User: The target is the DUF1934 domain-containing protein from Mycoplasma tauri.

Target sequence: MKIIFKSLVKQPNVEDTHVNIEVQANCETFVDDKLNEWKIFTFKESENDIAVRFEISTNKLRIYRDNASLIFELGVKNHNSTIDTSSKTFIPITTLLKSIDFEKNKANYELYIQNKESNSEVLISECFVELEIKK

Starting nanobody: QVQLVESGGGLVQAGGSLRLSCAASGSISAIHFMGWYRQAPGKQRDFLAVITRVGVTFYADSVKGRFTISRDNAKNTAYLQMNSLKVEDTAVYYCAAVLLVSLDGDYWGQGTQVTVSS

Here is the predicted structure of the unmutated complex.
Amino acid sequence: MKIIFKSLVKQPNVEDTHVNIEVQANCETFVDDKLNEWKIFTFKESENDIAVRFEISTNKLRIYRDNASLIFELGVKNHNSTIDTSSKTFIPITTLLKSIDFEKNKANYELYIQNKESNSEVLISECFVELEIKK
Amino acid sequence: QVQLVESGGGLVQAGGSLRLSCAASGSISAIHFMGWYRQAPGKQRDFLAVITRVGVTFYADSVKGRFTISRDNAKNTAYLQMNSLKVEDTAVYYCAAVLLVSLDGDYWGQGTQVTVSS
Repeated sequence: MKIIFKSLVKQPNVEDTHVNIEVQANCETFVDDKLNEWKIFTFKESENDIAVRFEISTNKLRIYRDNASLIFELGVKNHNSTIDTSSKTFIPITTLLKSIDFEKNKANYELYIQNKESNSEVLISECFVELEIKK
Repeated sequence: QVQLVESGGGLVQAGGSLRLSCAASGSISAIHFMGWYRQAPGKQRDFLAVITRVGVTFYADSVKGRFTISRDNAKNTAYLQMNSLKVEDTAVYYCAAVLLVSLDGDYWGQGTQVTVSS
């Protein structure tokens, strides 16, 4: 199927980044062992040929791409996300899923990184994503 | 699109210092992290350091205490200060730009040669 991948990425003190591209995707549905329904979109970014796996439910989101594994749960800071530096070093990412729309494949979330020197979490971006299905 | 240009490589004696620069241009607002990697002949590319736009840094264990990554956001430039250089630091050094949520994956510079002589 064809989808329109849309994103708006906001970073502190930087102009916003907009993406709006049409890609060929597979969409599968899955019911987990707790009876939650998931949609699984798989597609490649056309310019860089990077595989993306986007998993969405009513209250959870998972995004796997290139060197990132991002795990989200609605309204909860989640500490299970990482960026793989292609070696033995993984950068831990804290996620906060602010809103999700399972029917429209939309989500709004924040990404944080731990600053060990200040013992604080620092916001690195806020993202709005949508996968619009074309018929 | 992001383009990265490294500079500052060269020949240095063991124990010496070098400062590498990586200038970024193009769609620079999409970059989340900038980083440095190196590759010696016949070896896999090794991670060295990465810095976020807000100044948080991460280092490979092999270079902690000797290498310092920094970033000048006004110039869209990342720096790698390399001190106490050893012969085993001899490699081609690559700058990388990491984009987390865009479709433009990672970008790499062409590399700059660093040769450490005893």

All structures and effects on binding here are a model's predictions, plausible guesses rather than measurements.

What is your verdict on the binder mutations S29V/G105Y: a help, a hindrance, or neither?

Expert: A large predicted hindrance. In the parent sequence, S29 in CDR1 hydrogen-bonds to target Q11 and T17, while G105 in CDR3 grazes target N48, I50 and R65. The mutant cannot be placed reliably, so lost bonding or crowding is only a possible cause.

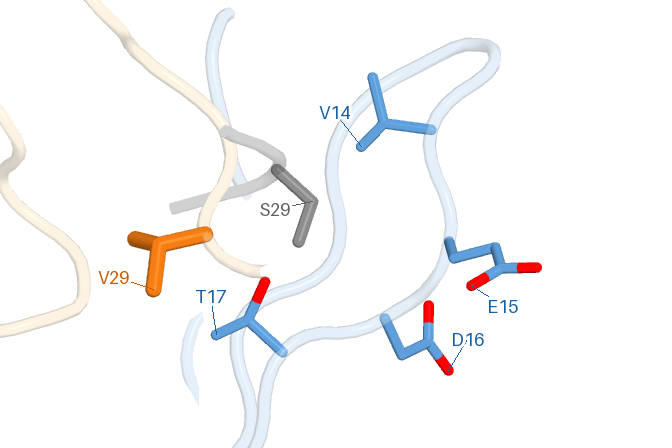
S29V beside target E15 and T17, with the old side chain gray, the new one orange and target residues blue. Throughout, dashed lines are the polar contacts of just the one model drawn; the description keeps to bonds found in a majority of the models.

User: Any binding penalty from I31H/L103E/D104R?

Expert: Yes, a heavy predicted penalty. The binder's I31 and D104 make backbone hydrogen bonds with target Q11 and E45, respectively, and its L103 rests against target F5. No dependable complex emerges, but glutamate seems ill suited to that aromatic neighbour.

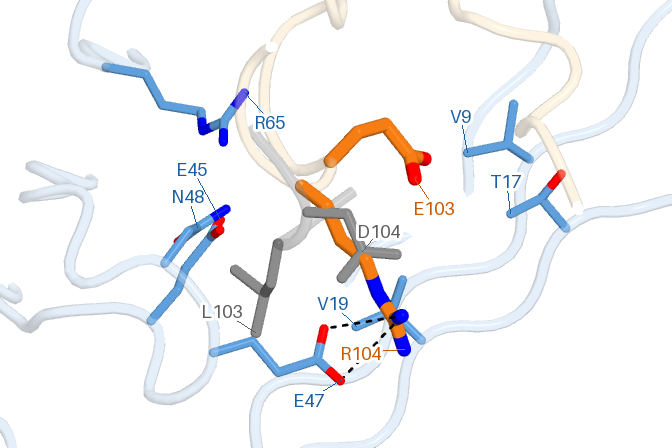
L103E and D104R with target V19, E45 and R65.

User: Does V54D/V56S/D104G make a better or a worse binder?

Expert: A worse one, as modelled, with its position uncertain. The original CDR2 valines cover target V122, I113 and N115, a largely hydrophobic patch that short polar residues may serve poorly. Glycine could also loosen CDR3.

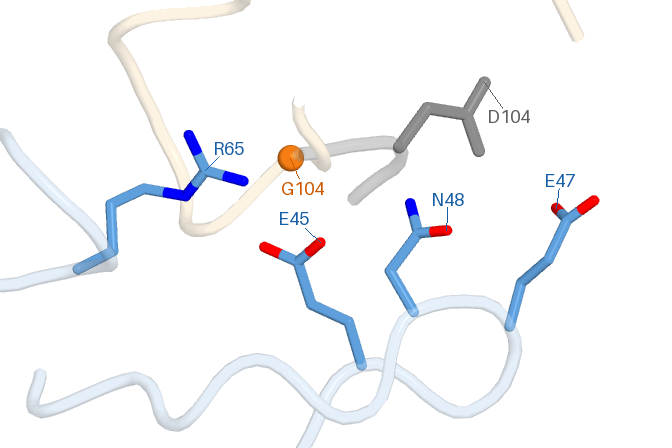
D104G, laid onto the parent sequence's pose, near target E45 and R65.

User: Is S29H/G105Y a help or a hindrance?

Expert: A major hindrance, by prediction, leaving no trustworthy placement. Histidine replaces the serine bonded to target T17, but G105Y is present again, so neither mutation can be blamed alone.

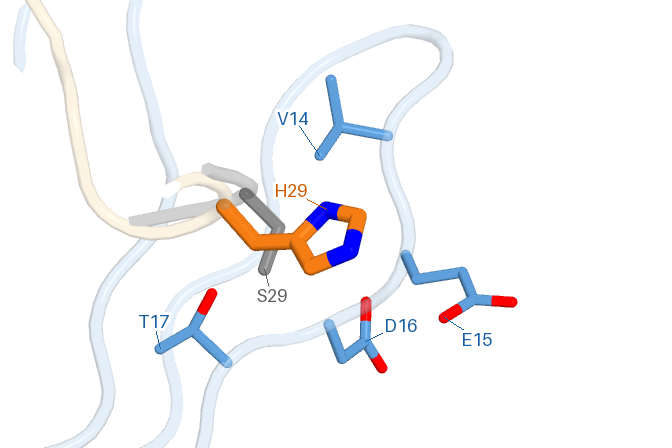
S29H beside target E15 and T17.

User: Is there a penalty for S29Y/V54F/V101D?

Expert: Yes, a large one is expected. The new contacts are unresolved. Aromatic rings may crowd target T17 and V122, and aspartate brings charge where binder V101 lies against hydrophobic target V9.

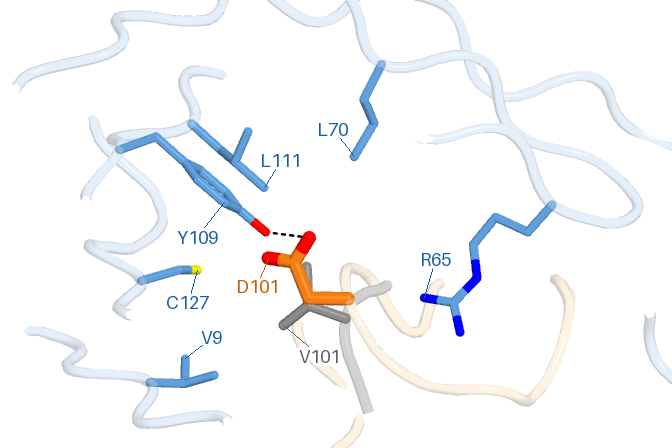
V101D among target V9, Y109 and L111.

User: Better or worse with F33L/L103W/D106S?

Expert: Predicted worse, with no clear docking. Binder F33 originally meets target I83 and I124, and binder L103 meets target F5. Both substitutes remain hydrophobic, so shape may matter, though D106S could contribute.

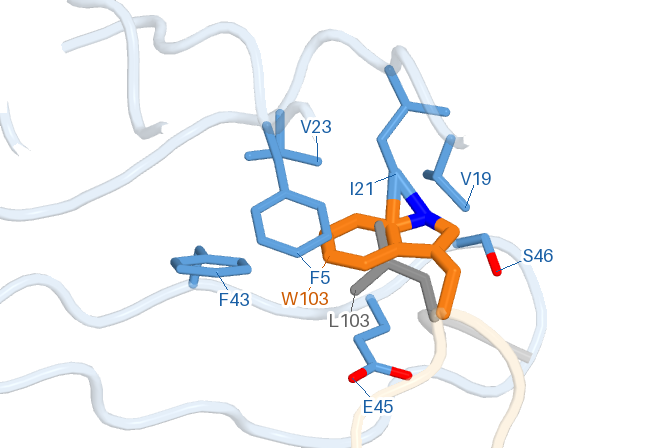
L103W near target F5, I21 and F43.

User: Your verdict on F58Y/D104G?

Expert: Neither help nor hindrance is predicted. Binder Y58 keeps target I91 and trades I113 for P92, while the backbone bond at binder position 104 moves from target E45 to R65. Gains and losses apparently cancel, and the parent sequence stays.

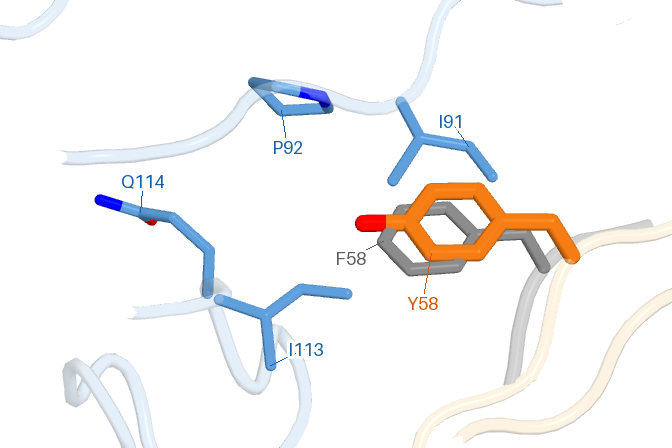
F58Y beside target I91, P92 and I113.

User: Does R53K/D106H cost anything?

Expert: Yes, modelled binding suffers. Binder R53 hydrogen-bonds to target Q11 and touches V14; binder D106 skims target I50 and N67. Lysine keeps the charge but may miss arginine's bonding geometry, although the mutant's arrangement is too uncertain to tell.

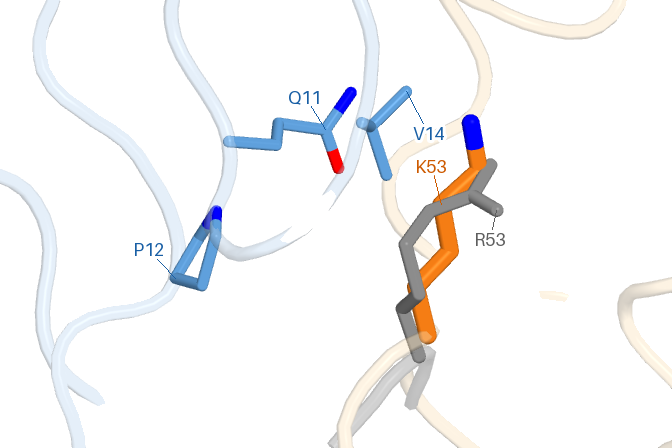
R53K with target Q11, P12 and V14.

User: Does L99D make the binder better or worse?

Expert: Neither; it is predicted to stay comparable and is not kept. This CDR3 position bonds to target R65 through the backbone either way, which may explain the tolerance. Elsewhere, binder L103 gains target F43, while binder S29 loses a bond to target T17.

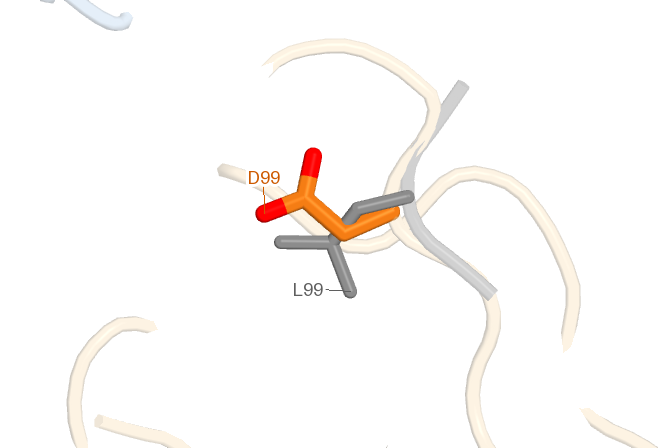
L99D, with no target residue near enough to draw.

User: Would L100Q/G105N help or hinder?

Expert: It is expected to hinder greatly, and no convincing complex forms. Glutamine may spoil binder L100's hydrophobic contact with target I83, or position 105 may need glycine's compactness and flexibility.

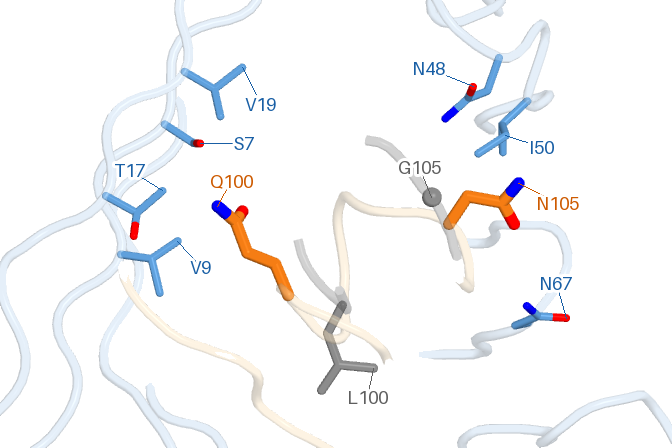
L100Q and G105N with target V9, N48, I50 and N67.

User: Any penalty from V54Q?

Expert: None; it's a predicted bonus, and this mutant becomes the parent sequence. Binder Q54 keeps target V122 and adds I124, presumably because glutamine reaches farther. Binder A30, L100 and L103 also gain contacts with target T17, L111 and F43, respectively.

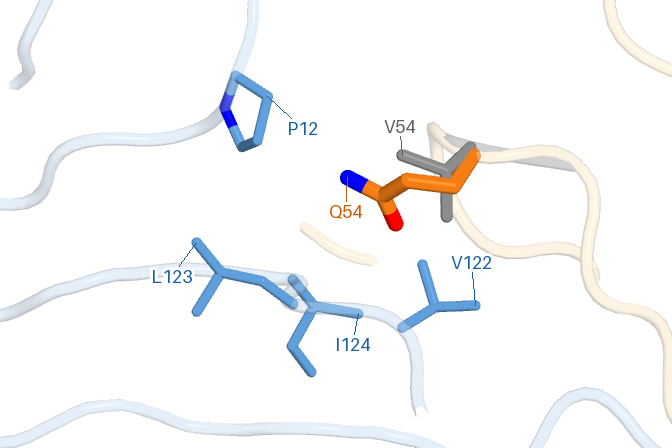
V54Q beside target V122 and I124.

User: Is the binder better or worse with S29A/T52S/V101H?

Expert: Better, as computed, and all three carry forward. Binder H101 retains valine's contacts with target V9, Y109 and C127, adds L111, and hydrogen-bonds to target Y109 and S125. Binder A29 gives up bonding to target T17, and binder S52 nearly loses target I113. Histidine's ability to both pack and bond plausibly outweighs those losses, but no mutant isolates it.

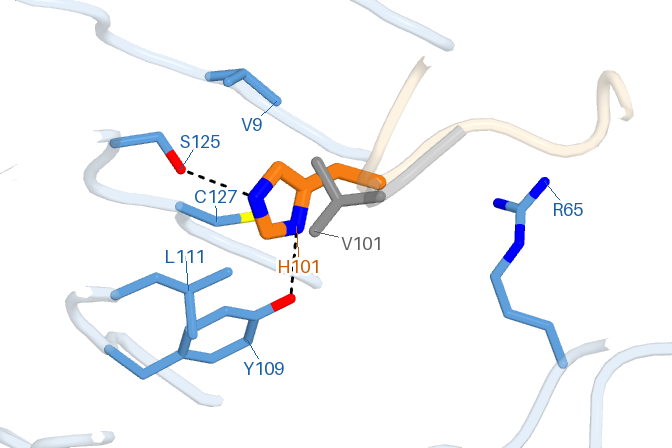
V101H among target V9, Y109, L111 and S125.

User: Is A30R/S102T a help, a hindrance, or neither?

Expert: A predicted help, and both join the parent sequence. Where alanine hardly reaches the target, binder R30 lies along target T17 and bonds to the H18 backbone. Binder T102 keeps the backbone bond to target R65 and adds contact with V19, probably through its extra methyl group. Either mutation could drive the gain.

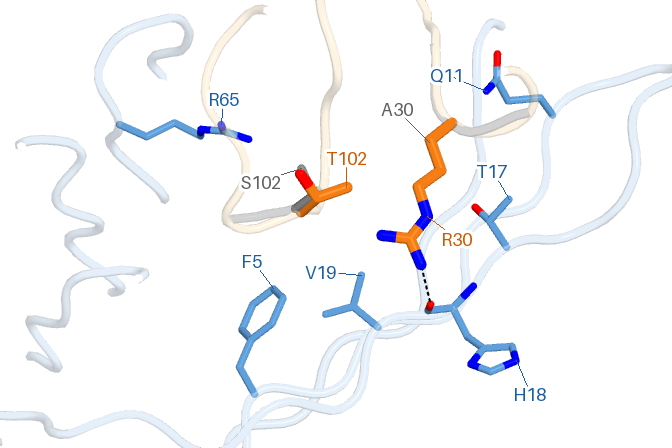
A30R and S102T with target T17, H18, V19 and R65.

User: Does R30F/F58L/T102V carry a penalty?

Expert: Yes, a severe one in the model. Binder F30 loses the bond to target H18, and binder L58 loses target I113. Binder V102 finds target F5, F43, V52 and I63 but gives up V19 and the R65 bond, and binder I31's bond to target Q11 disappears. Extra hydrophobic contact seemingly cannot make up for these losses.

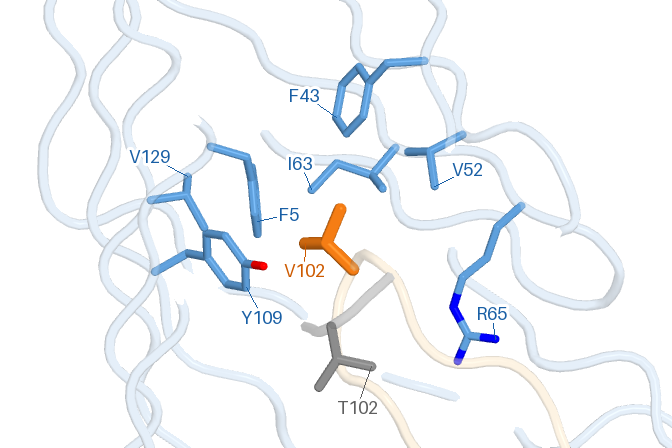
T102V among target F5, F43, V52 and I63.

User: Better or worse with L100V?

Expert: Worse, by prediction. Valine still touches target I83, but binder L99 loses its backbone bond to target N67, and binder L103 loses target E45. The shorter, beta-branched side chain may shift CDR3.

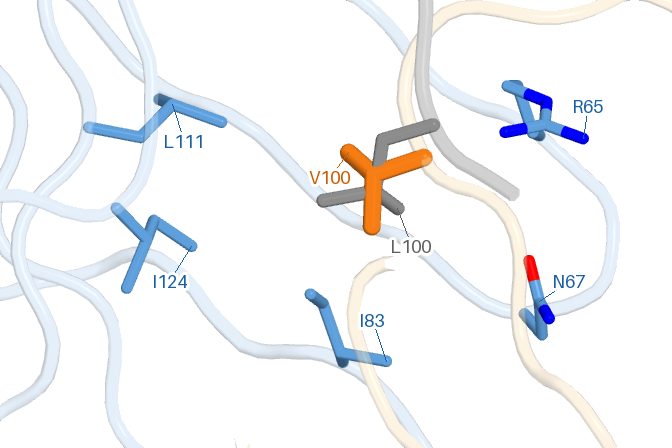
L100V near target N67, I83 and L111.

User: What is your verdict on D104S?

Expert: A large predicted hindrance. Serine removes a negative charge near target E45, adds a backbone bond to it and keeps the one to target R65, so local contacts do not explain the result. The cost may lie in CDR1, where binder A29, R30 and I31 lose interactions with target E15, H18 and Q11, respectively.

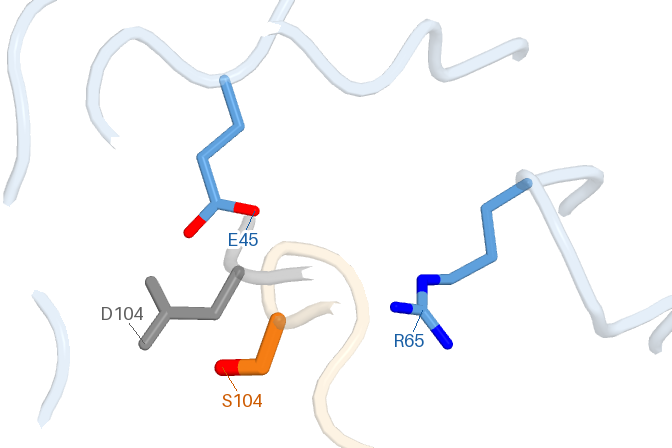
D104S beside target E45 and R65.

User: Which design comes out best overall?

Expert: The one carrying S29A/A30R/T52S/V54Q/V101H/S102T, predicted to be far better than the start, with a confidently modelled interface.

Final sequence: QVQLVESGGGLVQAGGSLRLSCAASGSIARIHFMGWYRQAPGKQRDFLAVISRQGVTFYADSVKGRFTISRDNAKNTAYLQMNSLKVEDTAVYYCAAVLLHTLDGDYWGQGTQVTVSS

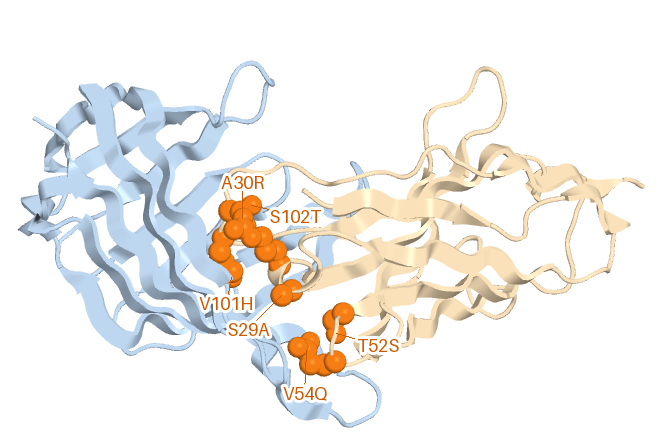
The final complex, with the target pale blue, the binder pale orange and side chains that differ from the start as orange spheres.

User: What does this target want from a binder?

Expert: The predictions favor hydrophobic packing held in place by hydrogen bonds. In CDR3, that means leucine at 100 against target I83, leucine at 103 against target F5, I21 and F43, and residues that both pack and bond between them: histidine at 101 for target Y109 and S125, and threonine at 102 for target V19 and R65.

Binder F33, F47, V56 and F58 cover the largely nonpolar surface around target I83, T85, I91 and I113, while glutamine at 54 reaches target V122 and I124. Target Q11 takes hydrogen bonds from CDR1 and binder R53, and arginine at binder position 30 reaches the target's H18 backbone.

The predictions argue against L100V and D104S, however harmless they look. With less certainty, since these mutations come only in combinations, they also disfavor larger residues at binder position 29, replacing G105, and acidic side chains at 101 or 103.